Engineer: The target is a putative endonuclease from Bacteroidota: MKTLGTHNYYVYILTNKTKTVLYTGVNNDLKNRLYWHKNPEAVEKSFTSRYKCFYLIYFEHFGDIETAINREKQIKGWTRQKKENLIKEFNPDWKFLNEEIE

The starting nanobody, numbered sequentially along its chain, is: QVQLQESGGGLVQAGGSLRLSCAASGRTARIISMGWYRQAPGKEREFVATITFGGYPEYADSVKGRFTISRDNAKNTVYLQMNSLKPEDTAVYYCAAEQPLRFVVPGLTIEEYIYWGQGTQVTVSS

A model of the two together, with the target as the first chain:
């Protein structure tokens, strides 16, 4: 049985192709965020475009927006080494999770 | 496949404490969240608490301050420390684990499977 009925918020870490830059973010709705990235008229900005941080390497799922925002702030405050320790434990090969291969 | 086995349920007096455990076995790589849901007779299964792979917890309002979730990634085990128990906490408690199945392009659509344990009864008497 799948989890029912709550908002899906993700706190995530992106990297660039060479894995030299990290970006931490939070999405209100991951599906809506993907839609906006596909739409060139979307208001866009951004650190991720400037540094080409388009590759997902870590994420966490929350049902509560305040919890997700607080977690995102916490991770943003970490040293790079602490972020890398978490990534290595979860995704030791630093696979780009949004470039799925079955 | 992932199998989840709960333990630690039982009968306890109001104000008492119990500690639930849930161990995951099988294909446990990349379980992103583990947690607890509960179902009282005649009610829908409801969220109690979850904890991310990185150890960050989320609680239902009804248990916040009384329940503490923790996780041991090396053992693929999640724990729920339940303090100050009330008769209203009486339910079957189910362990749950979220595992990403695939990431669908373009970008960030994440398909996840939710695995459930068999449940453990918690009964809180006056």
């Amino acid at each position: 049985m799948k989890t029912l009925g709550t908002h899906n918020y993700y706190v995530y870490i992106l990297t660039n192709k060479t894995k030299t830059v990290l970006y931490t973010g939070v999405n209100n709705d991951l599906k809506n965020r993907l839609y906006w990235h596909k739409n060139p008229e979307a208001v866009e900005k951004s650190f991720t475009s400037r540094y080409k941080c388009f590759y997902l390497i870590y994420f966490e799922h929350f049902g509560d927006i305040e919890t997700a925002i607080n977690r995102e702030k916490q991770i943003k405050g970490w040293t790079r080494q602490k972020k890398e320790n978490l990534i290595k434990e979860f995704n030791p090969d630093w696979k780009f999770l949004n470039e799925e291969i079955e | 496949q992932v199998q989840l086995q709960e333990s630690g349920g039982g009968l306890v007096q109001a104000g008492g404490s119990l500690r639930l455990s849930c161990a995951a076995s099988g294909r446990t790589a990349r379980i992103i969240s583990m947690g607890w849901y509960r179902q009282a007779p005649g009610k829908e299964r409801e969220f109690v608490a979850t904890i991310t792979f990185g150890g960050y917890p989320e609680y239902a309002d009804s248990v916040k301050g009384r329940f503490t979730i923790s996780r041991d990634n090396a053992k693929n085990t999640v724990y729920l420390q339940m303090n100050s128990l009330k008769p209203e906490d009486t339910a079957v408690y189910y362990c749950a684990a979220e595992q990403p199945l695939r990431f669908v392009v373009p970008g960030l659509t994440i398909e996840e499977y939710i695995y459930w344990g068999q449940g453990t009864q918690v009964t809180v008497s006056s």

Analyst: Every structure and outcome here comes from comparing computed models, not from measurement.

Engineer: Evaluate the effect of F103I, in the binder's CDR3, on affinity for the target.

Analyst: Predicted affinity increases. The phenylalanine lies against target F59, L97 and E100, with a backbone hydrogen bond to E100. Isoleucine gives up E100, keeps F59 and L97, and adds target L56, N98 and I101. Elsewhere, binder V105, L108 and E112 gain contacts with target N98, Y12 and Y10, respectively, while binder I110 leaves target L30. A compact, branched side chain may seat the loop better on this largely hydrophobic patch. F103I is carried forward.

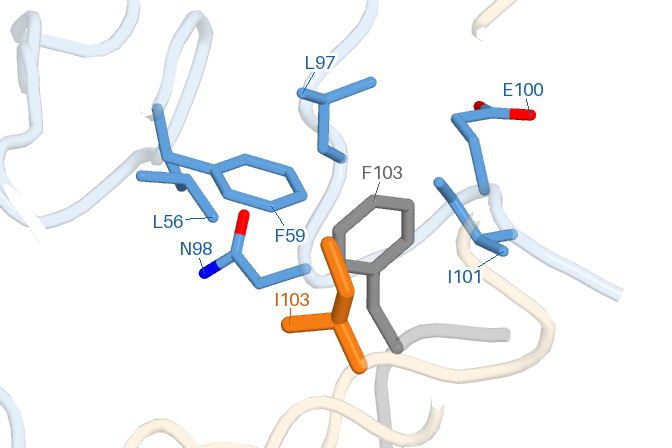
F103I with target L56, F59, L97, N98, E100 and I101, showing the old side chain in gray, the new one in orange and target residues in blue. Dashes in these pictures mark polar contacts in a single prediction; only those that persist from model to model count as bonds in the text.

Engineer: If R102F were made next door, would binding suffer?

Analyst: Yes, binding is predicted to suffer. The arginine only grazes target I101, and phenylalanine does little more, brushing I101 and E102. Binder E98 also loses its packing against target H61, and binder E112 its hydrogen bond to target Y10. The ring seems to unsettle the loop without finding a place to bury itself, so R102 stays.

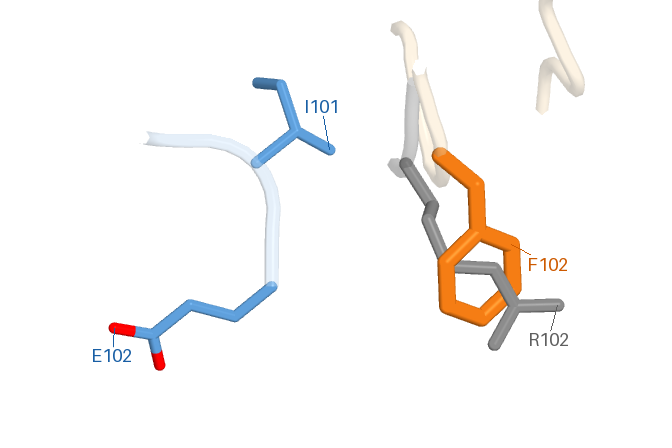
R102F with target I101 and E102.

Engineer: Is the V105I/P106L mutant, also in CDR3, a stronger binder?

Analyst: No, it is modelled as a weaker one. Binder position 105 trades target N98 for I101, and position 106 goes from skimming target N32 to having no stable partner. Losing proline's rigidity could matter, but the swaps come together, so neither can be blamed alone. Both are dropped.

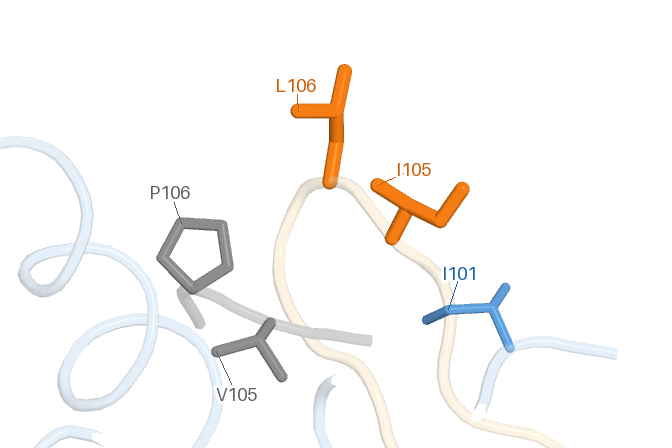
V105I/P106L with target I101, the old binder laid onto the new pose.

Engineer: How does E112L, further along CDR3, change affinity?

Analyst: The prediction is that it probably raises it. Glutamate hydrogen-bonds to target Y10 and H61, whereas leucine simply rests against H61, and binder E98 stops packing there. Burying a carboxylate means stripping away its water, so a nonpolar side chain may suit these rings better even without the hydrogen bonds. The best design so far is now F103I/E112L.

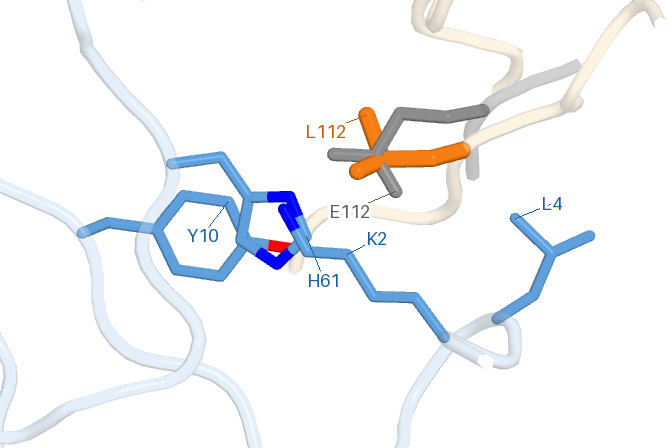
E112L with target K2, L4, Y10 and H61.

Engineer: Back at binder position 103, evaluate the effect of I103N.

Analyst: Computed affinity decreases. Isoleucine nestles among target L56, F59, L97 and N98, while asparagine hardly reaches L97. Binder V105 also loses target N98, and binder R30 loses both target L97 and its salt bridge to target E100. Asparagine is similar in size but polar, which suggests that this patch needs a hydrophobic partner. I103 stays.

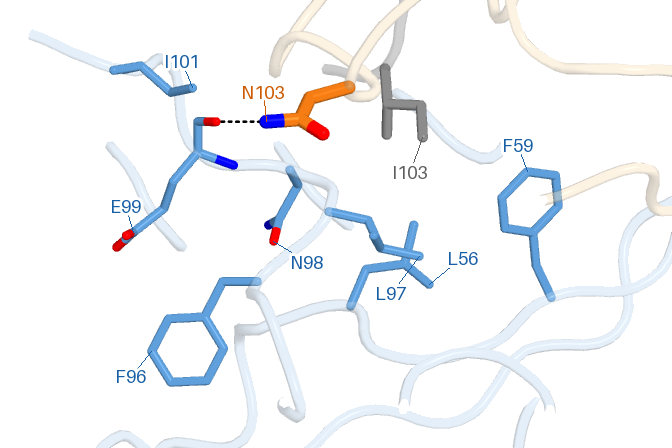
I103N with target L56, F59, F96, L97, N98, E99 and I101.

Engineer: If T50D were made in CDR2, would binding suffer?

Analyst: Yes, it is expected to suffer. Neither residue makes a lasting target contact in this comparison, so the contacts don't explain the drop. The binder keeps T50.

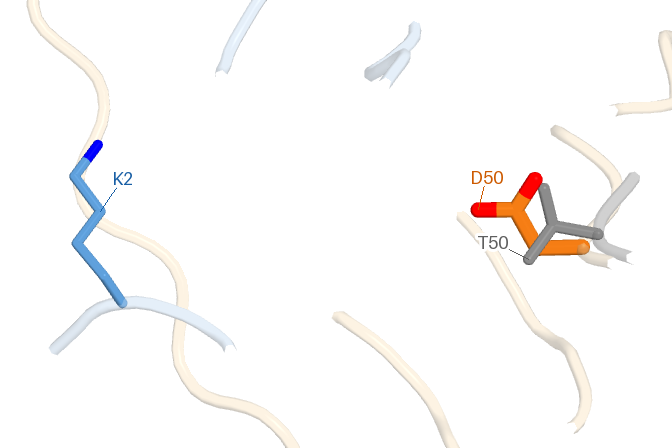
T50D with target K2.

Engineer: Is the E111D mutant, in CDR3, a stronger binder?

Analyst: No, it is predicted to bind about as well as the best design so far. Neither side chain engages the target consistently, and the swap preserves the charge, so there may be little for the interface to notice. E111 remains.

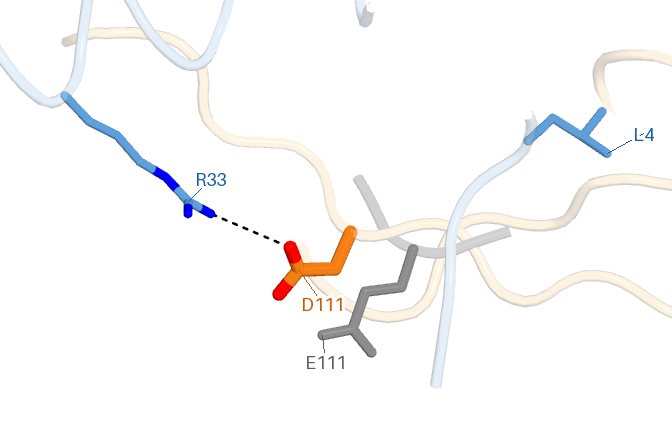
E111D with target L4 and R33.

Engineer: How does G54F, in CDR2, change affinity?

Analyst: It lowers predicted affinity sharply. The glycine makes a backbone hydrogen bond to target Y58. Phenylalanine replaces that with packing against target Y58, L86 and F90, and binder E98 and I114 pick up target H61 and T3. However, binder R30 loses its salt bridge to target E100, binder Y56 leaves target Q74, and binder N73 loses a hydrogen bond to target E89. Glycine plausibly allows a close backbone approach that the added packing cannot replace. G54 stays.

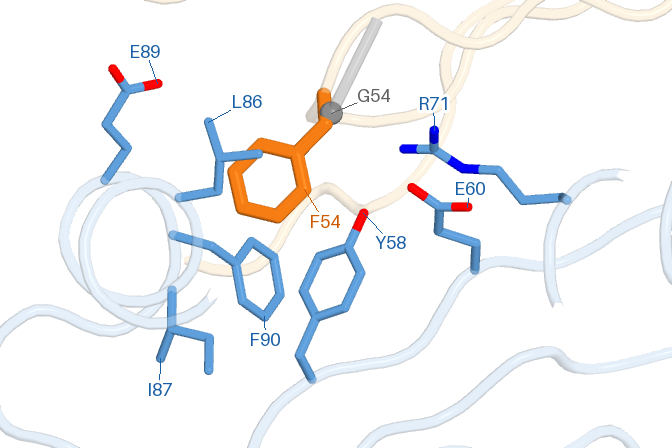
G54F with target Y58, E60, R71, L86, I87, E89 and F90.

Engineer: Evaluate G54K at the same position.

Analyst: Modelled affinity decreases greatly. Where glycine bonds to target Y58, the lysine mutant has no reliable placement, so its contacts can't be described. With both an aromatic and a flexible, charged replacement faring so poorly, the likely requirement is glycine's small size or backbone freedom. The swap is dropped.

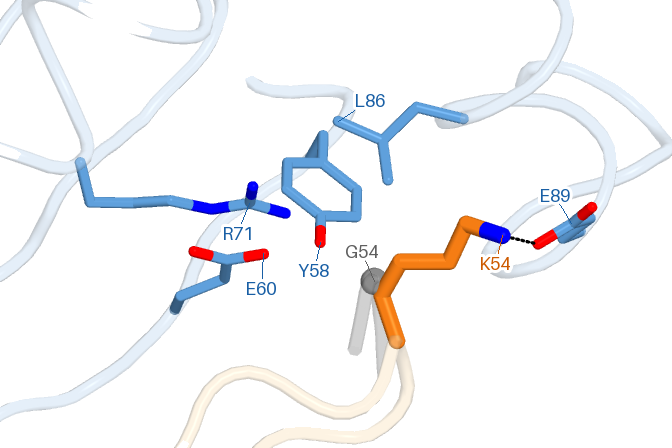
G54K with target Y58, E60, R71, L86 and E89.

Engineer: If T52Y were made in that same loop, would binding suffer?

Analyst: Yes, predicted binding suffers badly. Threonine hydrogen-bonds to target E60 and sits against E60 and F62, using both its polar and nonpolar character on this strand. The tyrosine mutant's arrangement on the target is too uncertain to interpret, though the ring may simply be too large. T52 is retained.

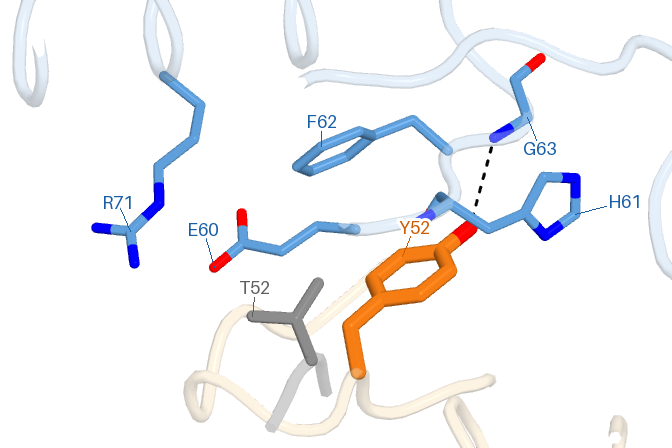
T52Y with target E60, H61, F62, G63 and R71.

Engineer: Is the R27D mutant, in CDR1, a stronger binder?

Analyst: No, it is computed to be weaker. Neither residue holds a target contact, but nearby binder R30 loses target L97 and E100, and binder Y56 loses target Q74. Binder E58 gains a salt bridge to target K2, and binder I114 meets target M1. The charge reversal may act indirectly, perhaps by shifting CDR1. R27 stays.

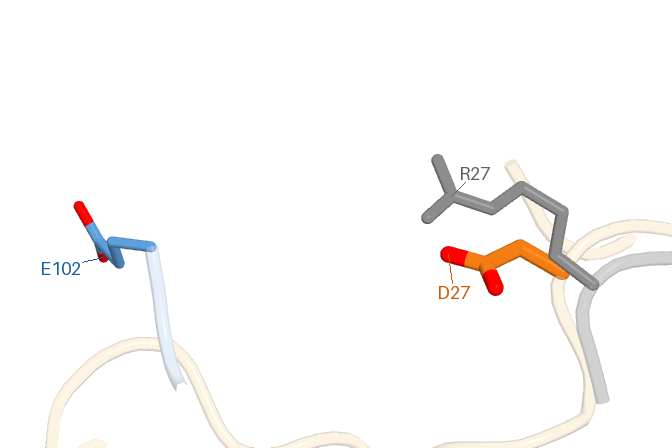
R27D with target E102.

Engineer: How does G107P/I114T, in CDR3, change affinity?

Analyst: It probably raises it, going by the prediction. Binder G107 makes a backbone hydrogen bond to target N27, whereas proline leans on target N32 and W36. Binder I114 just brushes target K2, and threonine has no regular partner.

Around them, binder V105 gains target F54, binder L112 gains target F59 as binder I103 leaves it, and binder L108 trades packing against target N27 for a backbone hydrogen bond to N32. Proline may stiffen the loop while offering a nonpolar ring to the tryptophan, but neither swap is tested alone, so the credit belongs to the pair. Both join F103I/E112L in the best design so far.

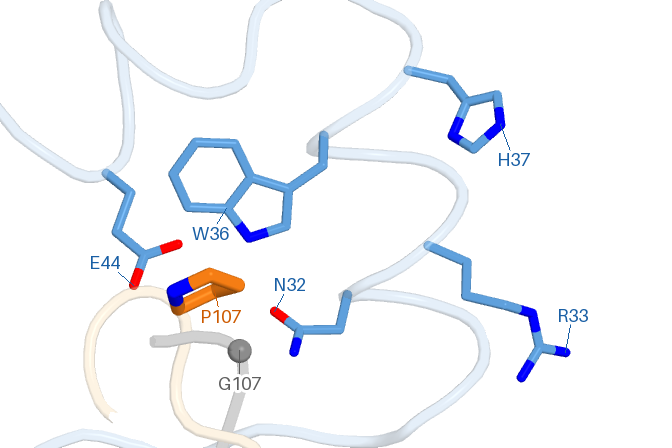
G107P with target N32, R33, W36, H37 and E44.

Engineer: Evaluate the effect of G55R, in CDR2.

Analyst: There is no discernible effect on predicted affinity. Glycine has no persistent contact, and arginine forms a salt bridge with target E89. That attraction may only just repay the cost of taking a long, flexible side chain out of water and holding it still. G55 remains.

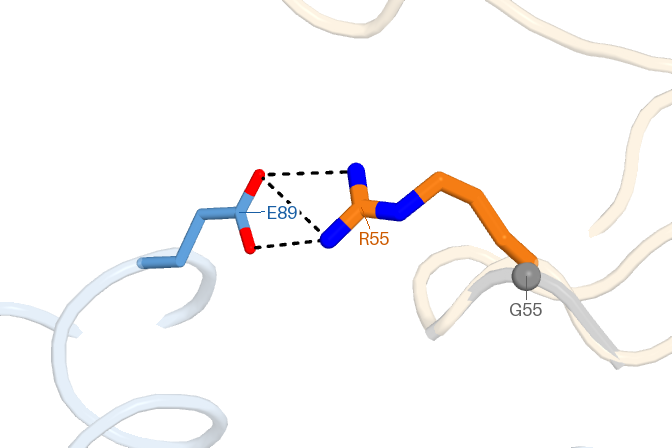
G55R with target E89.

Engineer: If R30E were made in CDR1, would binding suffer?

Analyst: Yes, the model expects it to. Arginine lies along target F90 and L97, hydrogen-bonds to N91 and the F90 backbone, and forms a salt bridge with E100. Glutamate manages only a glancing contact with target I101, although binder T109 gains target R33. A shorter, negative side chain presumably can neither span this site nor pair with target E100. R30 stays.

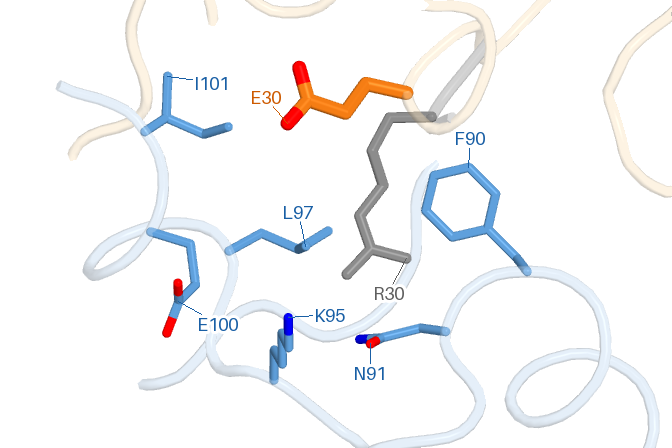
R30E with target F90, N91, K95, L97, E100 and I101.

Engineer: Is the L112Y mutant, in CDR3, a stronger binder?

Analyst: No, its predicted binding is weaker. Leucine by now touches target Y10, F59 and H61, and tyrosine keeps only Y10 and H61. Binder I103 regains target F59, and binder G54 adds a backbone hydrogen bond to target R71. Against that, binder V105 leaves target F54, and binder R30 and L108 lose hydrogen bonds to target F90 and N32. Since leucine outranks both glutamate and tyrosine, this site seems to prefer a medium-sized nonpolar side chain. L112 is kept.

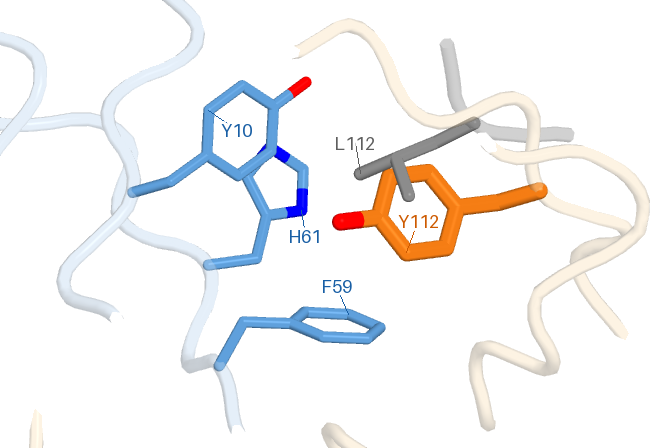
L112Y with target Y10, F59 and H61.

Engineer: How does Y56F/P106R, spanning CDR2 and CDR3, change affinity?

Analyst: It probably lowers it, according to the model. Without its hydroxyl, binder residue 56 keeps target F62, T67 and R71 but loses Q74. Binder position 106 goes from grazing target W36 to resting against target F54. Binder P107 loses target N32, binder L108 loses target L56 and its hydrogen bond to N32 while gaining packing against N27, and binder I103 regains target F59.

Both mutants that replace P106 fare worse, which hints at a role in loop shape, but each includes a second swap, so the cause stays open. This pair is dropped.

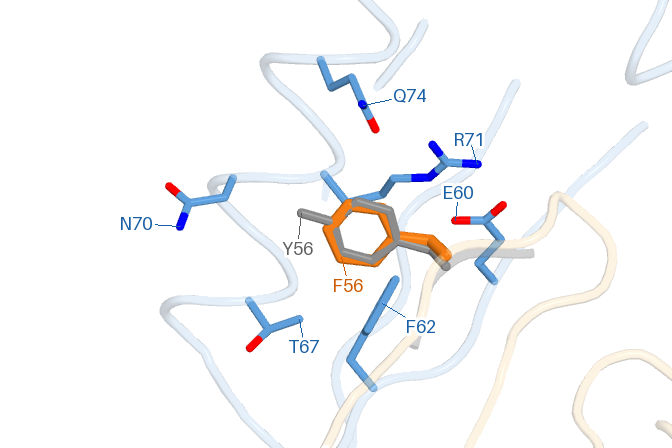
Y56F with target E60, F62, T67, N70, R71 and Q74.

Engineer: Evaluate the effect of R102S, in CDR3.

Analyst: Computed affinity shows no discernible change. Serine, like arginine, only skims target I101, and binder framework residue W116 picks up target M1. The positive charge appears dispensable, so the earlier drop with phenylalanine may reflect its rigid, hydrophobic ring, although that swap sits in a different background. R102 remains.

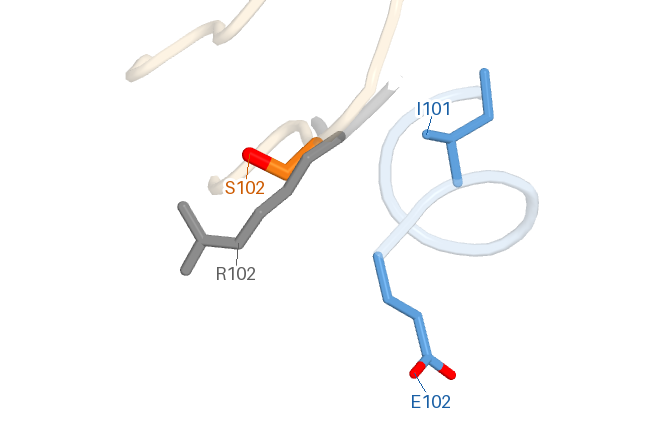
R102S with target I101 and E102.

Engineer: Which design ranks best overall?

Analyst: F103I/G107P/E112L/I114T, with all its swaps in CDR3. It is predicted to bind far better than the start, with moderate confidence in the modelled interface. Its sequence is: QVQLQESGGGLVQAGGSLRLSCAASGRTARIISMGWYRQAPGKEREFVATITFGGYPEYADSVKGRFTISRDNAKNTVYLQMNSLKPEDTAVYYCAAEQPLRIVVPPLTIELYTYWGQGTQVTVSS

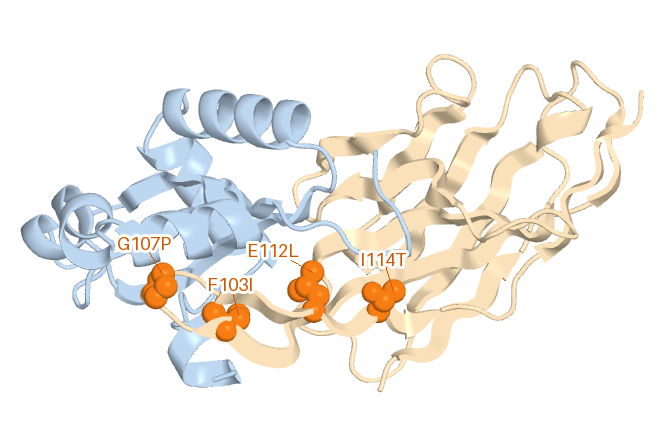
The whole final complex, with the target pale blue, the binder pale orange and the side chains that differ from the start as orange spheres.

Engineer: What does this target want from a binder?

Analyst: In CDR3, the predictions favor medium-sized aliphatic side chains: isoleucine at 103 against target L56, L97 and I101, and leucine at 112 against target Y10, F59 and H61. Each outranks the aromatic and polar alternatives tried. They also favor binder P107, against target N32 and W36, though only as tested together with I114T.

In CDR1 and CDR2, they favor keeping arginine at 30 to reach target F90, N91 and E100, the small threonine at 52 to bond with target E60, and glycine at 54 to bring the backbone up to target Y58. Binder Y56 covers target F62, T67, R71 and Q74, and both it and binder P106 look worth keeping, on evidence from paired swaps only.

Above all, the predictions argue against large side chains at binder positions 52 and 54. They also disfavor acidic residues at 27, 30 and 50, and phenylalanine at 102. G55R, R102S and E111D are tolerated without benefit. An added contact does not by itself raise predicted affinity, so each swap is best judged by what happens across the whole interface.